Mutating a minibinder against a Eubacteriales molecular chaperone

The binder covers a mostly helical surface of a molecular chaperone from Eubacteriales, where hydrophobic and aromatic side chains lie among polar and charged ones. Every structure and every effect on binding described here comes from computation, not experiment.

Target sequence: MCQGENIMEDNRREEKEALKVLTEYSPKLLKSMRNVMEELHGNRQPDTDEYLLSIIKGMNWEIQVLNGTMDYLNEIEQLIDKQAANALFVNFSKIYQKKDDEKLAEVFEKDMIPFFEKLEEVAKVKMN

Starting binder sequence: MKKIKSIKEFKEEVEEAIEEYEKTGKMDKEEIFELMEALKELLKNKDLSPEERIEIEQDLEIPQMIYKLLS

The two are predicted to dock like this:
């Protein structure tokens, strides 16, 4: 005796709720990325590395939400390309390993902020 | 499975994985998982400075994101 329709309705509700939480958090993450870019551009503070860690943890949490909702987000048309996102984060890792503040600020500006802005935009559409 | 005993060895392995990805478009999900586990083991070292701990924690978060995005 299977209630597959109820299980799918529960999964969809959980996915939409996770996306809603993401949209509530995302403005803070994006603002923090912009703030840390300024610090990396020659205005390092005593807590810049801790701040950077908190930002990367926030990015990781949003990727966890993305990974858990990917099939739903892309069910009608491909809104987020998983392979392209993977390539983006492999490049982020490459730049991070150089320990070059200017290059790290640049990858936030050119790659990370646009990616997470797009993710927020998609989440706002699909949370409804 | 390689045993990584230092952040330097981790960085060398990550560089190799990135180079292989750039050549082939593929990254071994099991190797990424093993790198993540090795960083968790490094974090058990009680003699890490606060700066070293933060660096290792940053290094750990990044492969976790890549691991989640691999097909």
């Amino acid at each position: 005796m299977c209630q597959g329709e109820n299980i799918m309705e529960d999964n969809r509700r959980e996915e939409k709720e996770a996306l809603k939480v993401l949209t509530e958090y995302s403005p803070k993450l994006l603002k923090s990325m912009r703030n840390v870019m300024e610090e990396l551009h020659g205005n390092r503070q005593p807590d810049t590395d801790e701040y950077l860690l908190s930002i990367i943890k926030g990015m990781n949490w949003e990727i966890q939400v993305l990974n858990g909702t990917m099939d739903y987000l892309n069910e009608i048309e491909q809104l987020i390309d998983k392979q392209a996102a993977n390539a983006l984060f492999v490049n982020f890792s490459k730049i991070y390993q150089k320990k070059d503040d200017e290059k790290l600020a640049e990858v936030f500006e050119k790659d990370m902020i646009p990616f997470f802005e797009k993710l927020e935009e998609v989440a706002k559409v699909k949370m409804n | 499975m390689k045993k990584i005993k230092s952040i330097k060895e981790f960085k060398e392995e990550v560089e190799e994985a990135i180079e292989e990805y750039e050549k082939t478009g593929k990254m071994d999900k099991e190797e990424i998982f093993e790198l993540m586990e090795a960083l968790k083991e490094l974090l058990k070292n009680k003699d890490l400075s606060p700066e070293e701990r933060i660096e290792i924690e940053q290094d750990l978060e990044i492969p976790q994101m890549i691991y989640k995005l691999l097909s």

The 71-residue binder lays its third helix along the target from D49 to K99, while its first helix meets the stretch from A87 to K99. Each round mutates the best design so far, initially the starting sequence, and is compared with it.

Round 1 makes I18M, E55Y and I66R, which sharply lower predicted affinity. No reliable pose emerges. Originally, binder I18 and I66 both rest on target V90, and binder E55 forms a salt bridge with target K99. Losing that bridge and bringing a charge to a hydrophobic patch could both be costly.

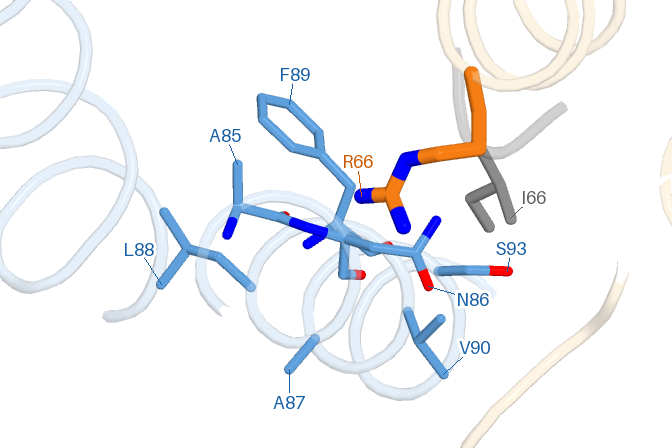
I66R laid onto the earlier design's pose near target N86, F89 and V90, with the old side chain gray, the new one orange and target residues blue. Dashes in these pictures mark polar contacts in a single prediction; the text counts only contacts that most of the models share.

In round 2, the Q58H and E61F variant seems, in the model, to bind far less strongly. Binder Q58 normally hydrogen-bonds to target Y96 and the D49 backbone, and binder E61 to target N60. Phenylalanine has no side-chain group for such a bond, but without a dependable pose neither mutation can be singled out.

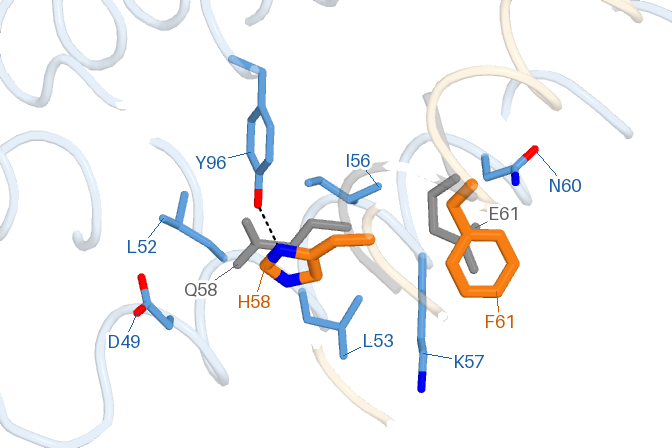
Q58H and E61F with target D49, I56, N60 and Y96.

If round 3's Q58E and M65L are tested, they should come out far behind. The complex cannot be placed with confidence. Glutamate would put a negative charge near target D49 and lose glutamine's hydrogen-bond donor, while branched leucine may fit poorly where binder M65 lies among target M59, N60, I63 and F89.

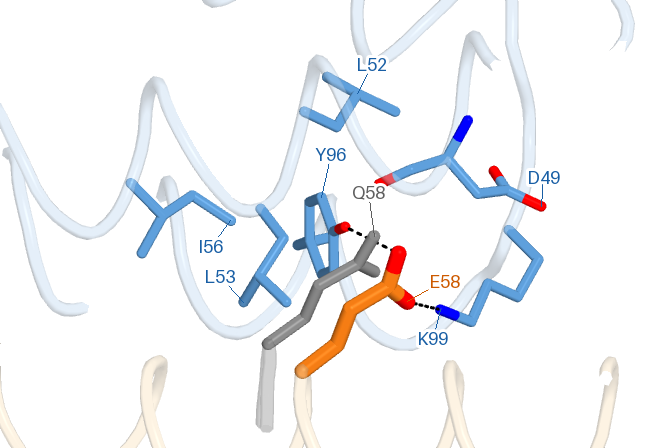
Q58E with target D49, L52, L53 and Y96.

Checked in silico, round 4's Y21H and I66M look like a major downgrade. Binder Y21 covers target A87 and V90, and binder I66 sits against target F89 and V90. A smaller, more polar ring and a more flexible chain may cover this patch less well, though the new contacts are too uncertain to read.

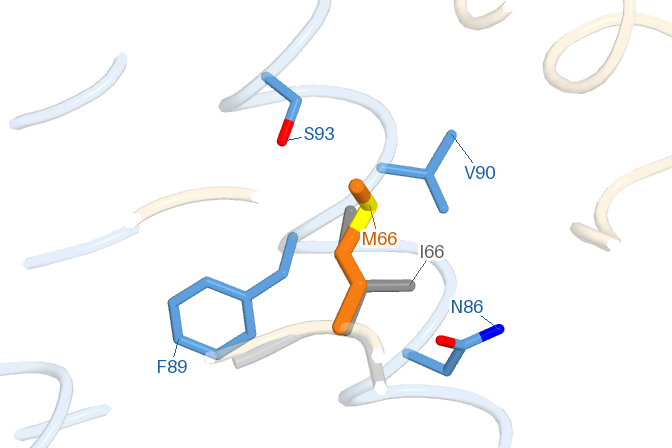
I66M with target N86, F89 and V90.

For E61W, I62V and L69V in round 5, predicted binding is much lower, and no convincing pose forms. The valines shorten binder I62, which meets target F92, S93 and Y96, and binder L69, which meets target I63, A85, N86 and F89. They may leave gaps, while tryptophan adds considerable bulk near target N60.

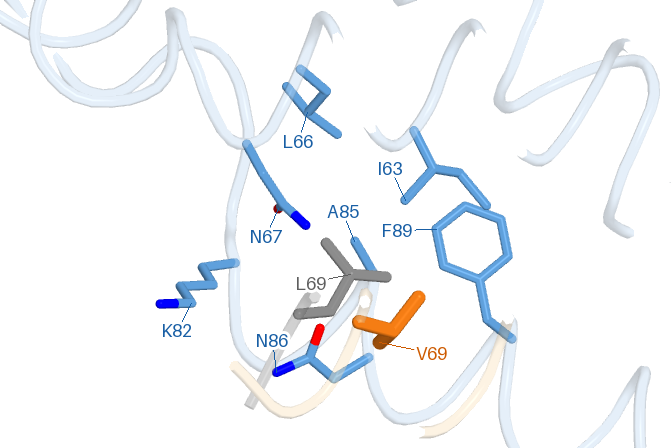
L69V with target I63, A85, N86 and F89.

In round 6's I18F, E57G and E61L variant, modelled recognition of the target is far poorer. Binder F18 keeps target V90 and S93 but loses K94, and binder G57 scarcely reaches target L53. Binder L61 still lies on target I56 and K57, but bonds to N60 only through backbone. The salt bridge to target K99 also goes, and glycine may destabilize the helix.

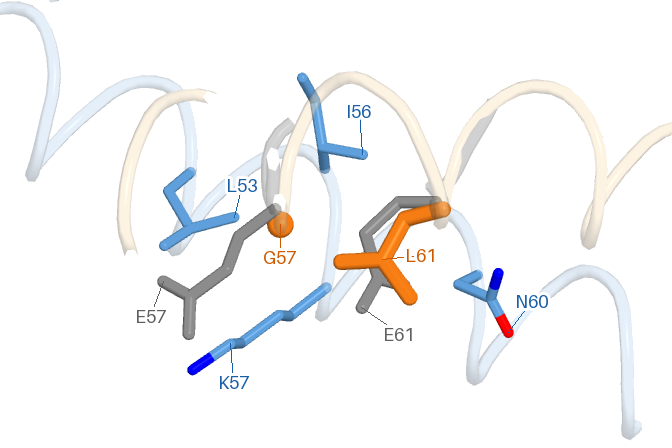
E61L and E57G with target L53, I56, K57 and N60.

Round 7's E55Q and K68E lower predicted affinity. Binder Q55 replaces the salt bridge with hydrogen bonds to target D49 and K99. Binder K68 had bonded to target N60 and lain along I63, Q64 and N67, whereas E68 keeps only target Q64. The shorter side chain's reduced reach is a plausible cause.

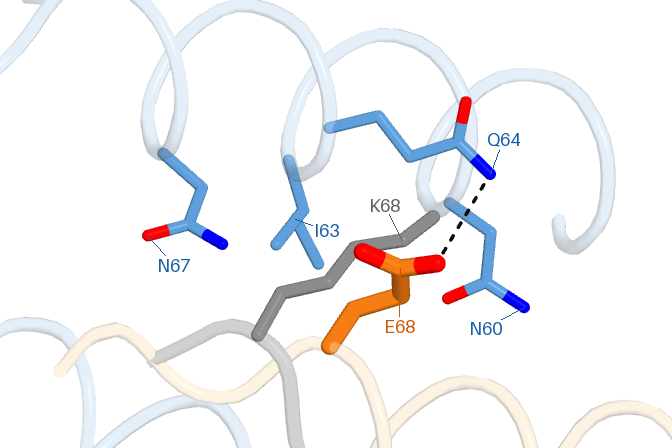
K68E with target N60, I63, Q64 and N67.

Round 8's D59N, K68Q and L70A variant appears to bind less strongly in the model. Binder N59 keeps the hydrogen bond to target Q97 and adds one to Y96. However, binder Q68 retains only target Q64, much as glutamate did, and binder A70 just grazes target N86, where leucine made firm contact. These losses may outweigh the new bond.

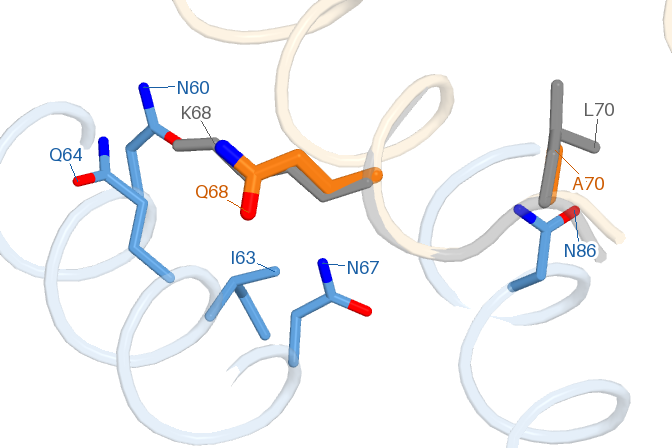
K68Q and L70A with target N60, Q64, N67 and N86.

Round 9's E57K, Q58E and K68E should, if tested, fall far behind. There is no trustworthy pose to show whether lysine keeps binder E57's contact with target L53. Both new glutamates have appeared in losing variants, and the one at binder position 58 could again be repelled by target D49.

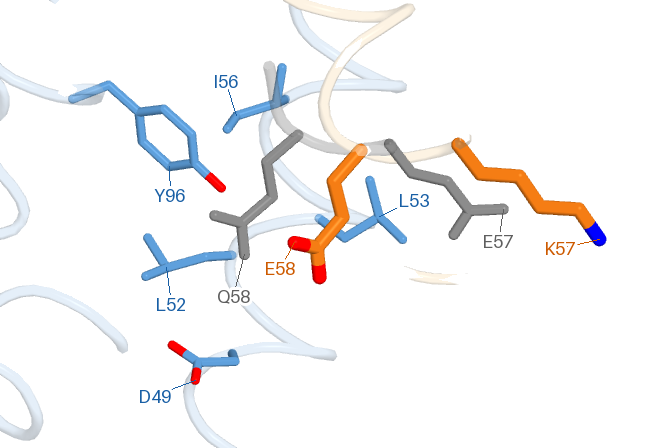
Q58E and E57K with target D49, L53 and Y96.

Round 10 checks I62L and I66Q in silico, and they look like a steep downgrade. The pose is unresolved. Leucine changes the shape binder I62 presents to target F92 and Y96, and glutamine brings a polar amide to target F89 and V90. Either could disturb close hydrophobic packing.

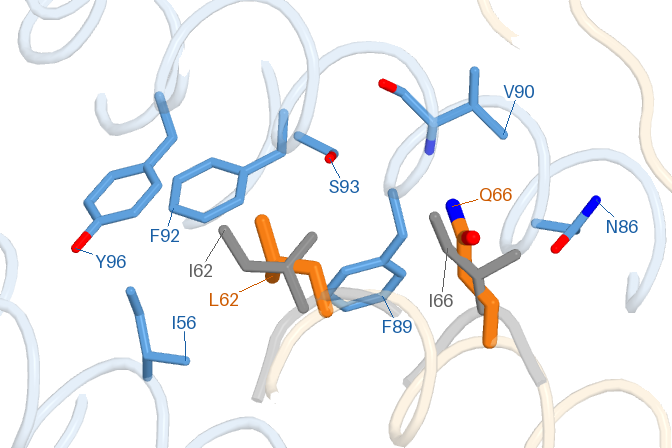
I62L and I66Q with target F89, V90, F92 and Y96.

For D59N and Q64S in round 11, predicted binding is higher. Binder N59 again bonds to target Y96 as well as Q97, and binder S64 keeps glutamine's hydrogen bond to target N60 with a shorter side chain. Binder I62 also gains contact with target I56. Removing a charge beside an aromatic ring may help, as may having less side chain to immobilize. Both mutations are carried forward.

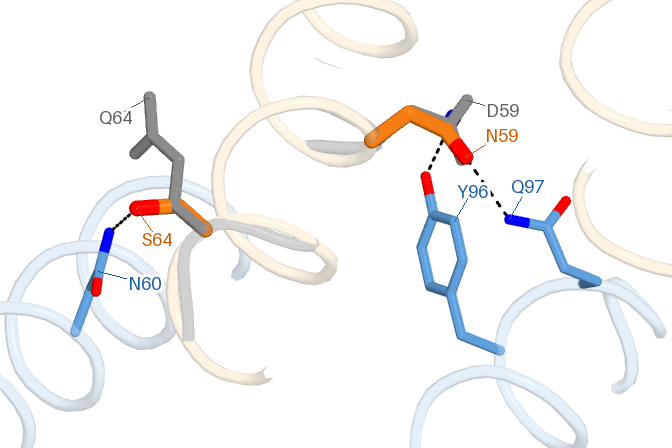
D59N and Q64S with target N60, Y96 and Q97.

In round 12's V14I, E57K and Q58H variant, modelled recognition improves on the best design so far. Binder I14 rests on target Q97, which valine only brushed, and binder K57 keeps the contact with target L53. Binder H58 preserves glutamine's hydrogen bonds and adds packing against target D49 and L52, although binder N59 loses its bond to target Y96. Fuller packing may explain the gain. All three are carried forward, even though Q58H and E57K lost earlier with other partners: a mutation cannot be judged by its group's result alone.

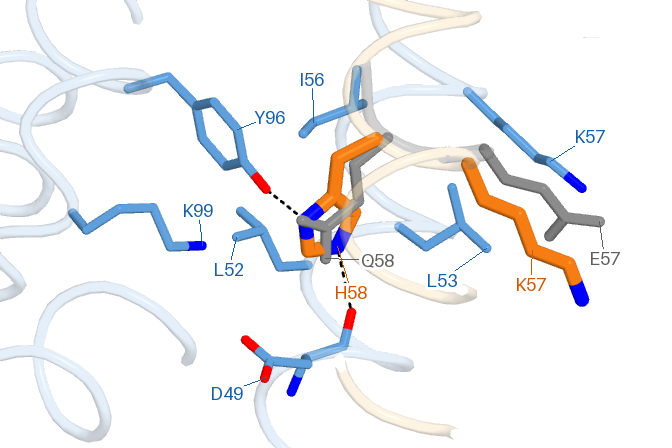
Q58H and E57K with target D49, L52, L53 and Y96.

Against this new baseline, round 13's E61F and M65S greatly lower predicted affinity and yield no credible pose. Serine is probably too small and polar to replace binder M65 against target M59, I63 and F89, and phenylalanine gives up the glutamate's bond to target N60.

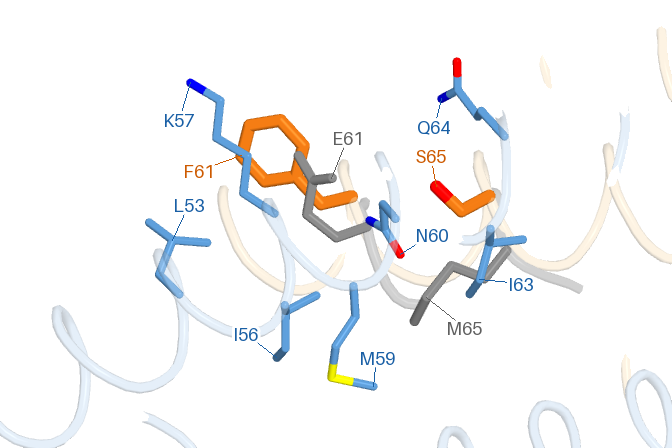
E61F and M65S with target I56, M59, N60 and I63.

Round 14's E22Y and I62M variant seems to bind much more weakly in the model, which cannot settle its position. Tyrosine cannot keep binder E22's salt bridge with target K94. Methionine, like valine and leucine before it, may miss isoleucine's fit against target F92 and Y96.

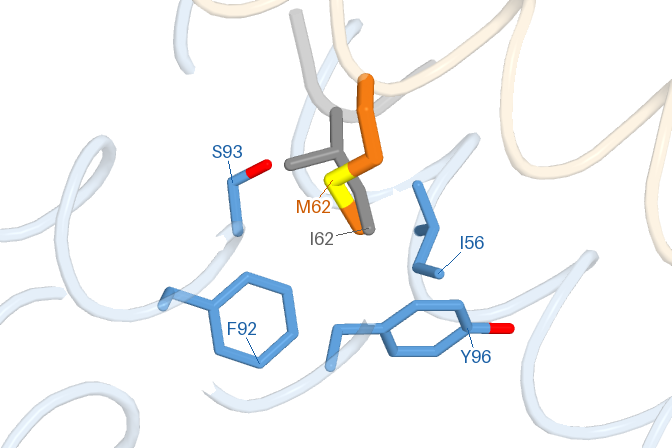
I62M with target I56, F92, S93 and Y96.

If tested, round 15's E22I and L69D should trail by a wide margin. No firm pose is found. The salt bridge to target K94 is again removed, and aspartate puts a charge where binder L69 lay against target I63 and F89, with probably little to repay the cost of shedding water.

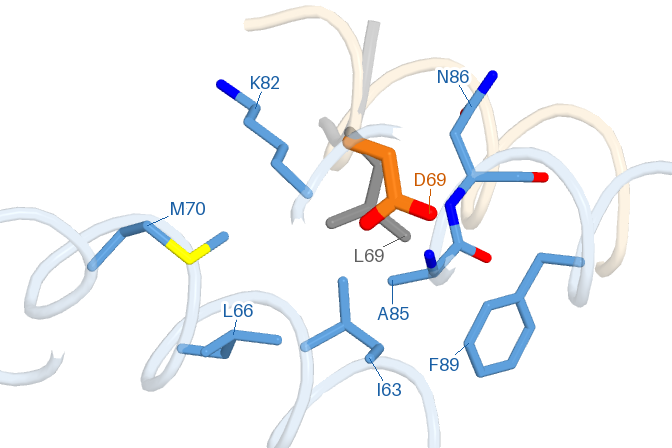
L69D laid onto the earlier design's pose near target I63, A85 and F89.

In silico, round 16's S64Q and M65L look like a large downgrade. The restored binder Q64 now hardly meets target N60. Binder L65 gains target F92 and a backbone hydrogen bond to N60 but loses I63, while the binder's first helix loses contacts with target V90, S93 and Q97. Leucine's different shape may shift how the whole binder sits.

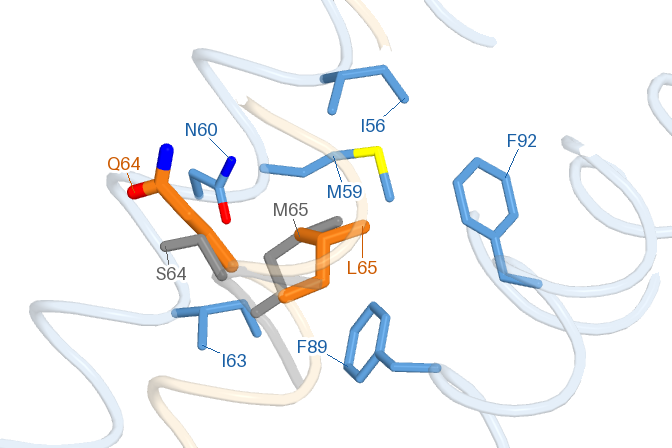
M65L and S64Q with target N60, I63, F89 and F92.

For Y21W, E22I and M65W in round 17, computed binding is far lower, with no reliable pose. The tryptophans may be too bulky for binder Y21's place on target A87 and V90 and binder M65's place beside target F89. The salt bridge to target K94 is sacrificed too.

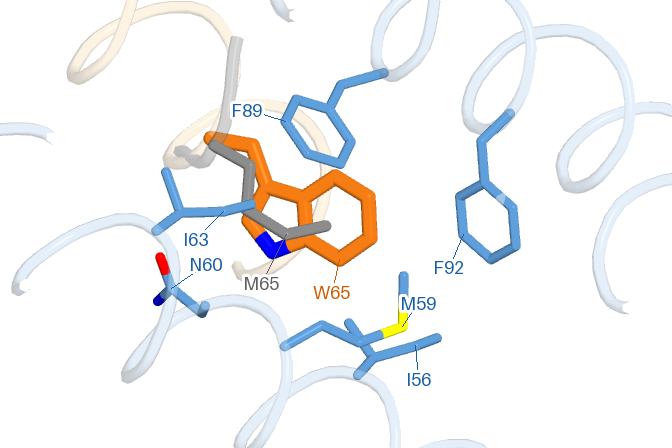
M65W with target M59, N60, I63 and F89.

In round 18's E61F, M65S and K68Q variant, predicted recognition is much poorer. Binder F61 lies on target L53, I56 and K57 without bonding to N60. Binder S65 does bond to target N60 but abandons methionine's hydrophobic contacts, and binder Q68 loses target N60 and I63 while making a backbone hydrogen bond with N67. New polar contacts apparently cannot replace the lost packing.

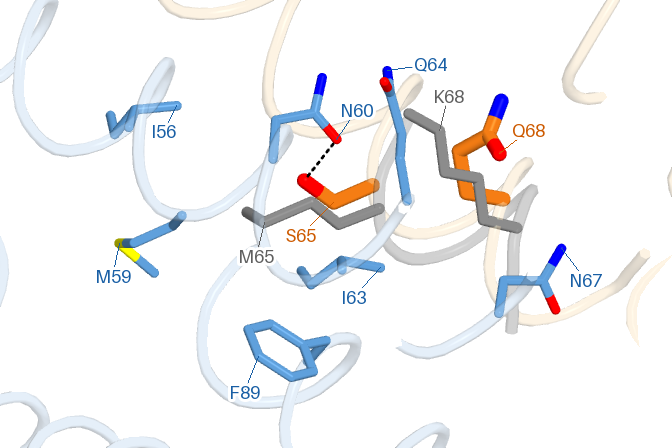
K68Q and M65S with target N60, I63, N67 and F89.

Round 19's I14L and E61F lower predicted affinity. Binder L14 touches target Q97 as isoleucine did. Binder F61 exchanges target I56 for L53 and touches N60, but bonds to it only through backbone. Losing the glutamate's hydrogen bond may matter, as may the first helix's reduced packing on target S93 and K94.

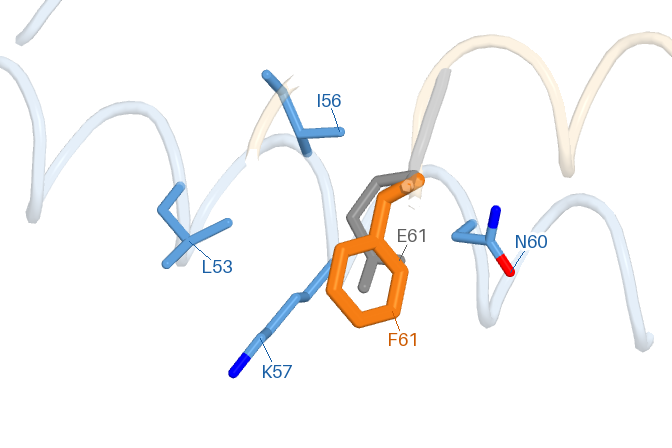
E61F with target L53, I56, K57 and N60.

The best design overall comes from round 12. It carries V14I, E57K, Q58H, D59N and Q64S, has a confidently modelled interface, and is predicted to bind better than the starting design.

Final binder sequence: MKKIKSIKEFKEEIEEAIEEYEKTGKMDKEEIFELMEALKELLKNKDLSPEERIEIKHNLEIPSMIYKLLS

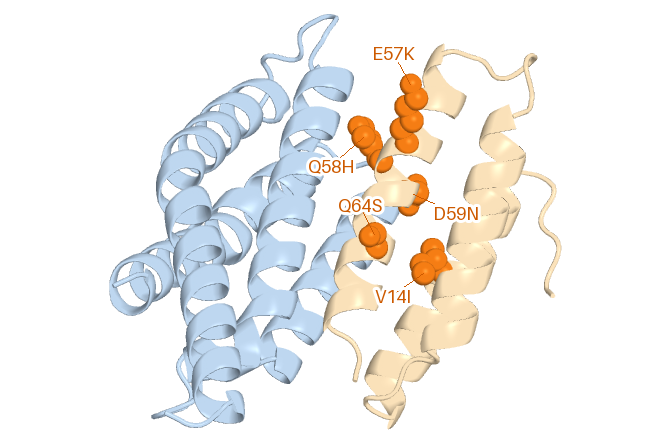
The whole final complex, with the target pale blue, the binder pale orange and side chains that differ from the start as orange spheres.

Because mutations always came in groups, each position's preference is an inference. The predictions favor a closely fitted hydrophobic center: binder I62 against target F92 and Y96, binder M65 and L69 against target I63 and F89, and binder I18, Y21 and I66 over target V90. Every variant that altered these residues fared much worse in the model, even when the replacement was also hydrophobic.

Around that center, they favor side chains that both pack and hydrogen-bond: binder H58 between target D49 and Y96, and a neutral binder N59 at target Y96 and Q97. Target N60 is best served by binder E61, a small S64 and a long K68. Binder E22 pairs with target K94 and binder E55 lies against target K99, while binder I14 and K57 cover target Q97 and L53. The predictions argue against charged or polar residues in the hydrophobic center, glutamate at binder position 58, hydrophobic replacements at 22 or 61, and shorter side chains at 68.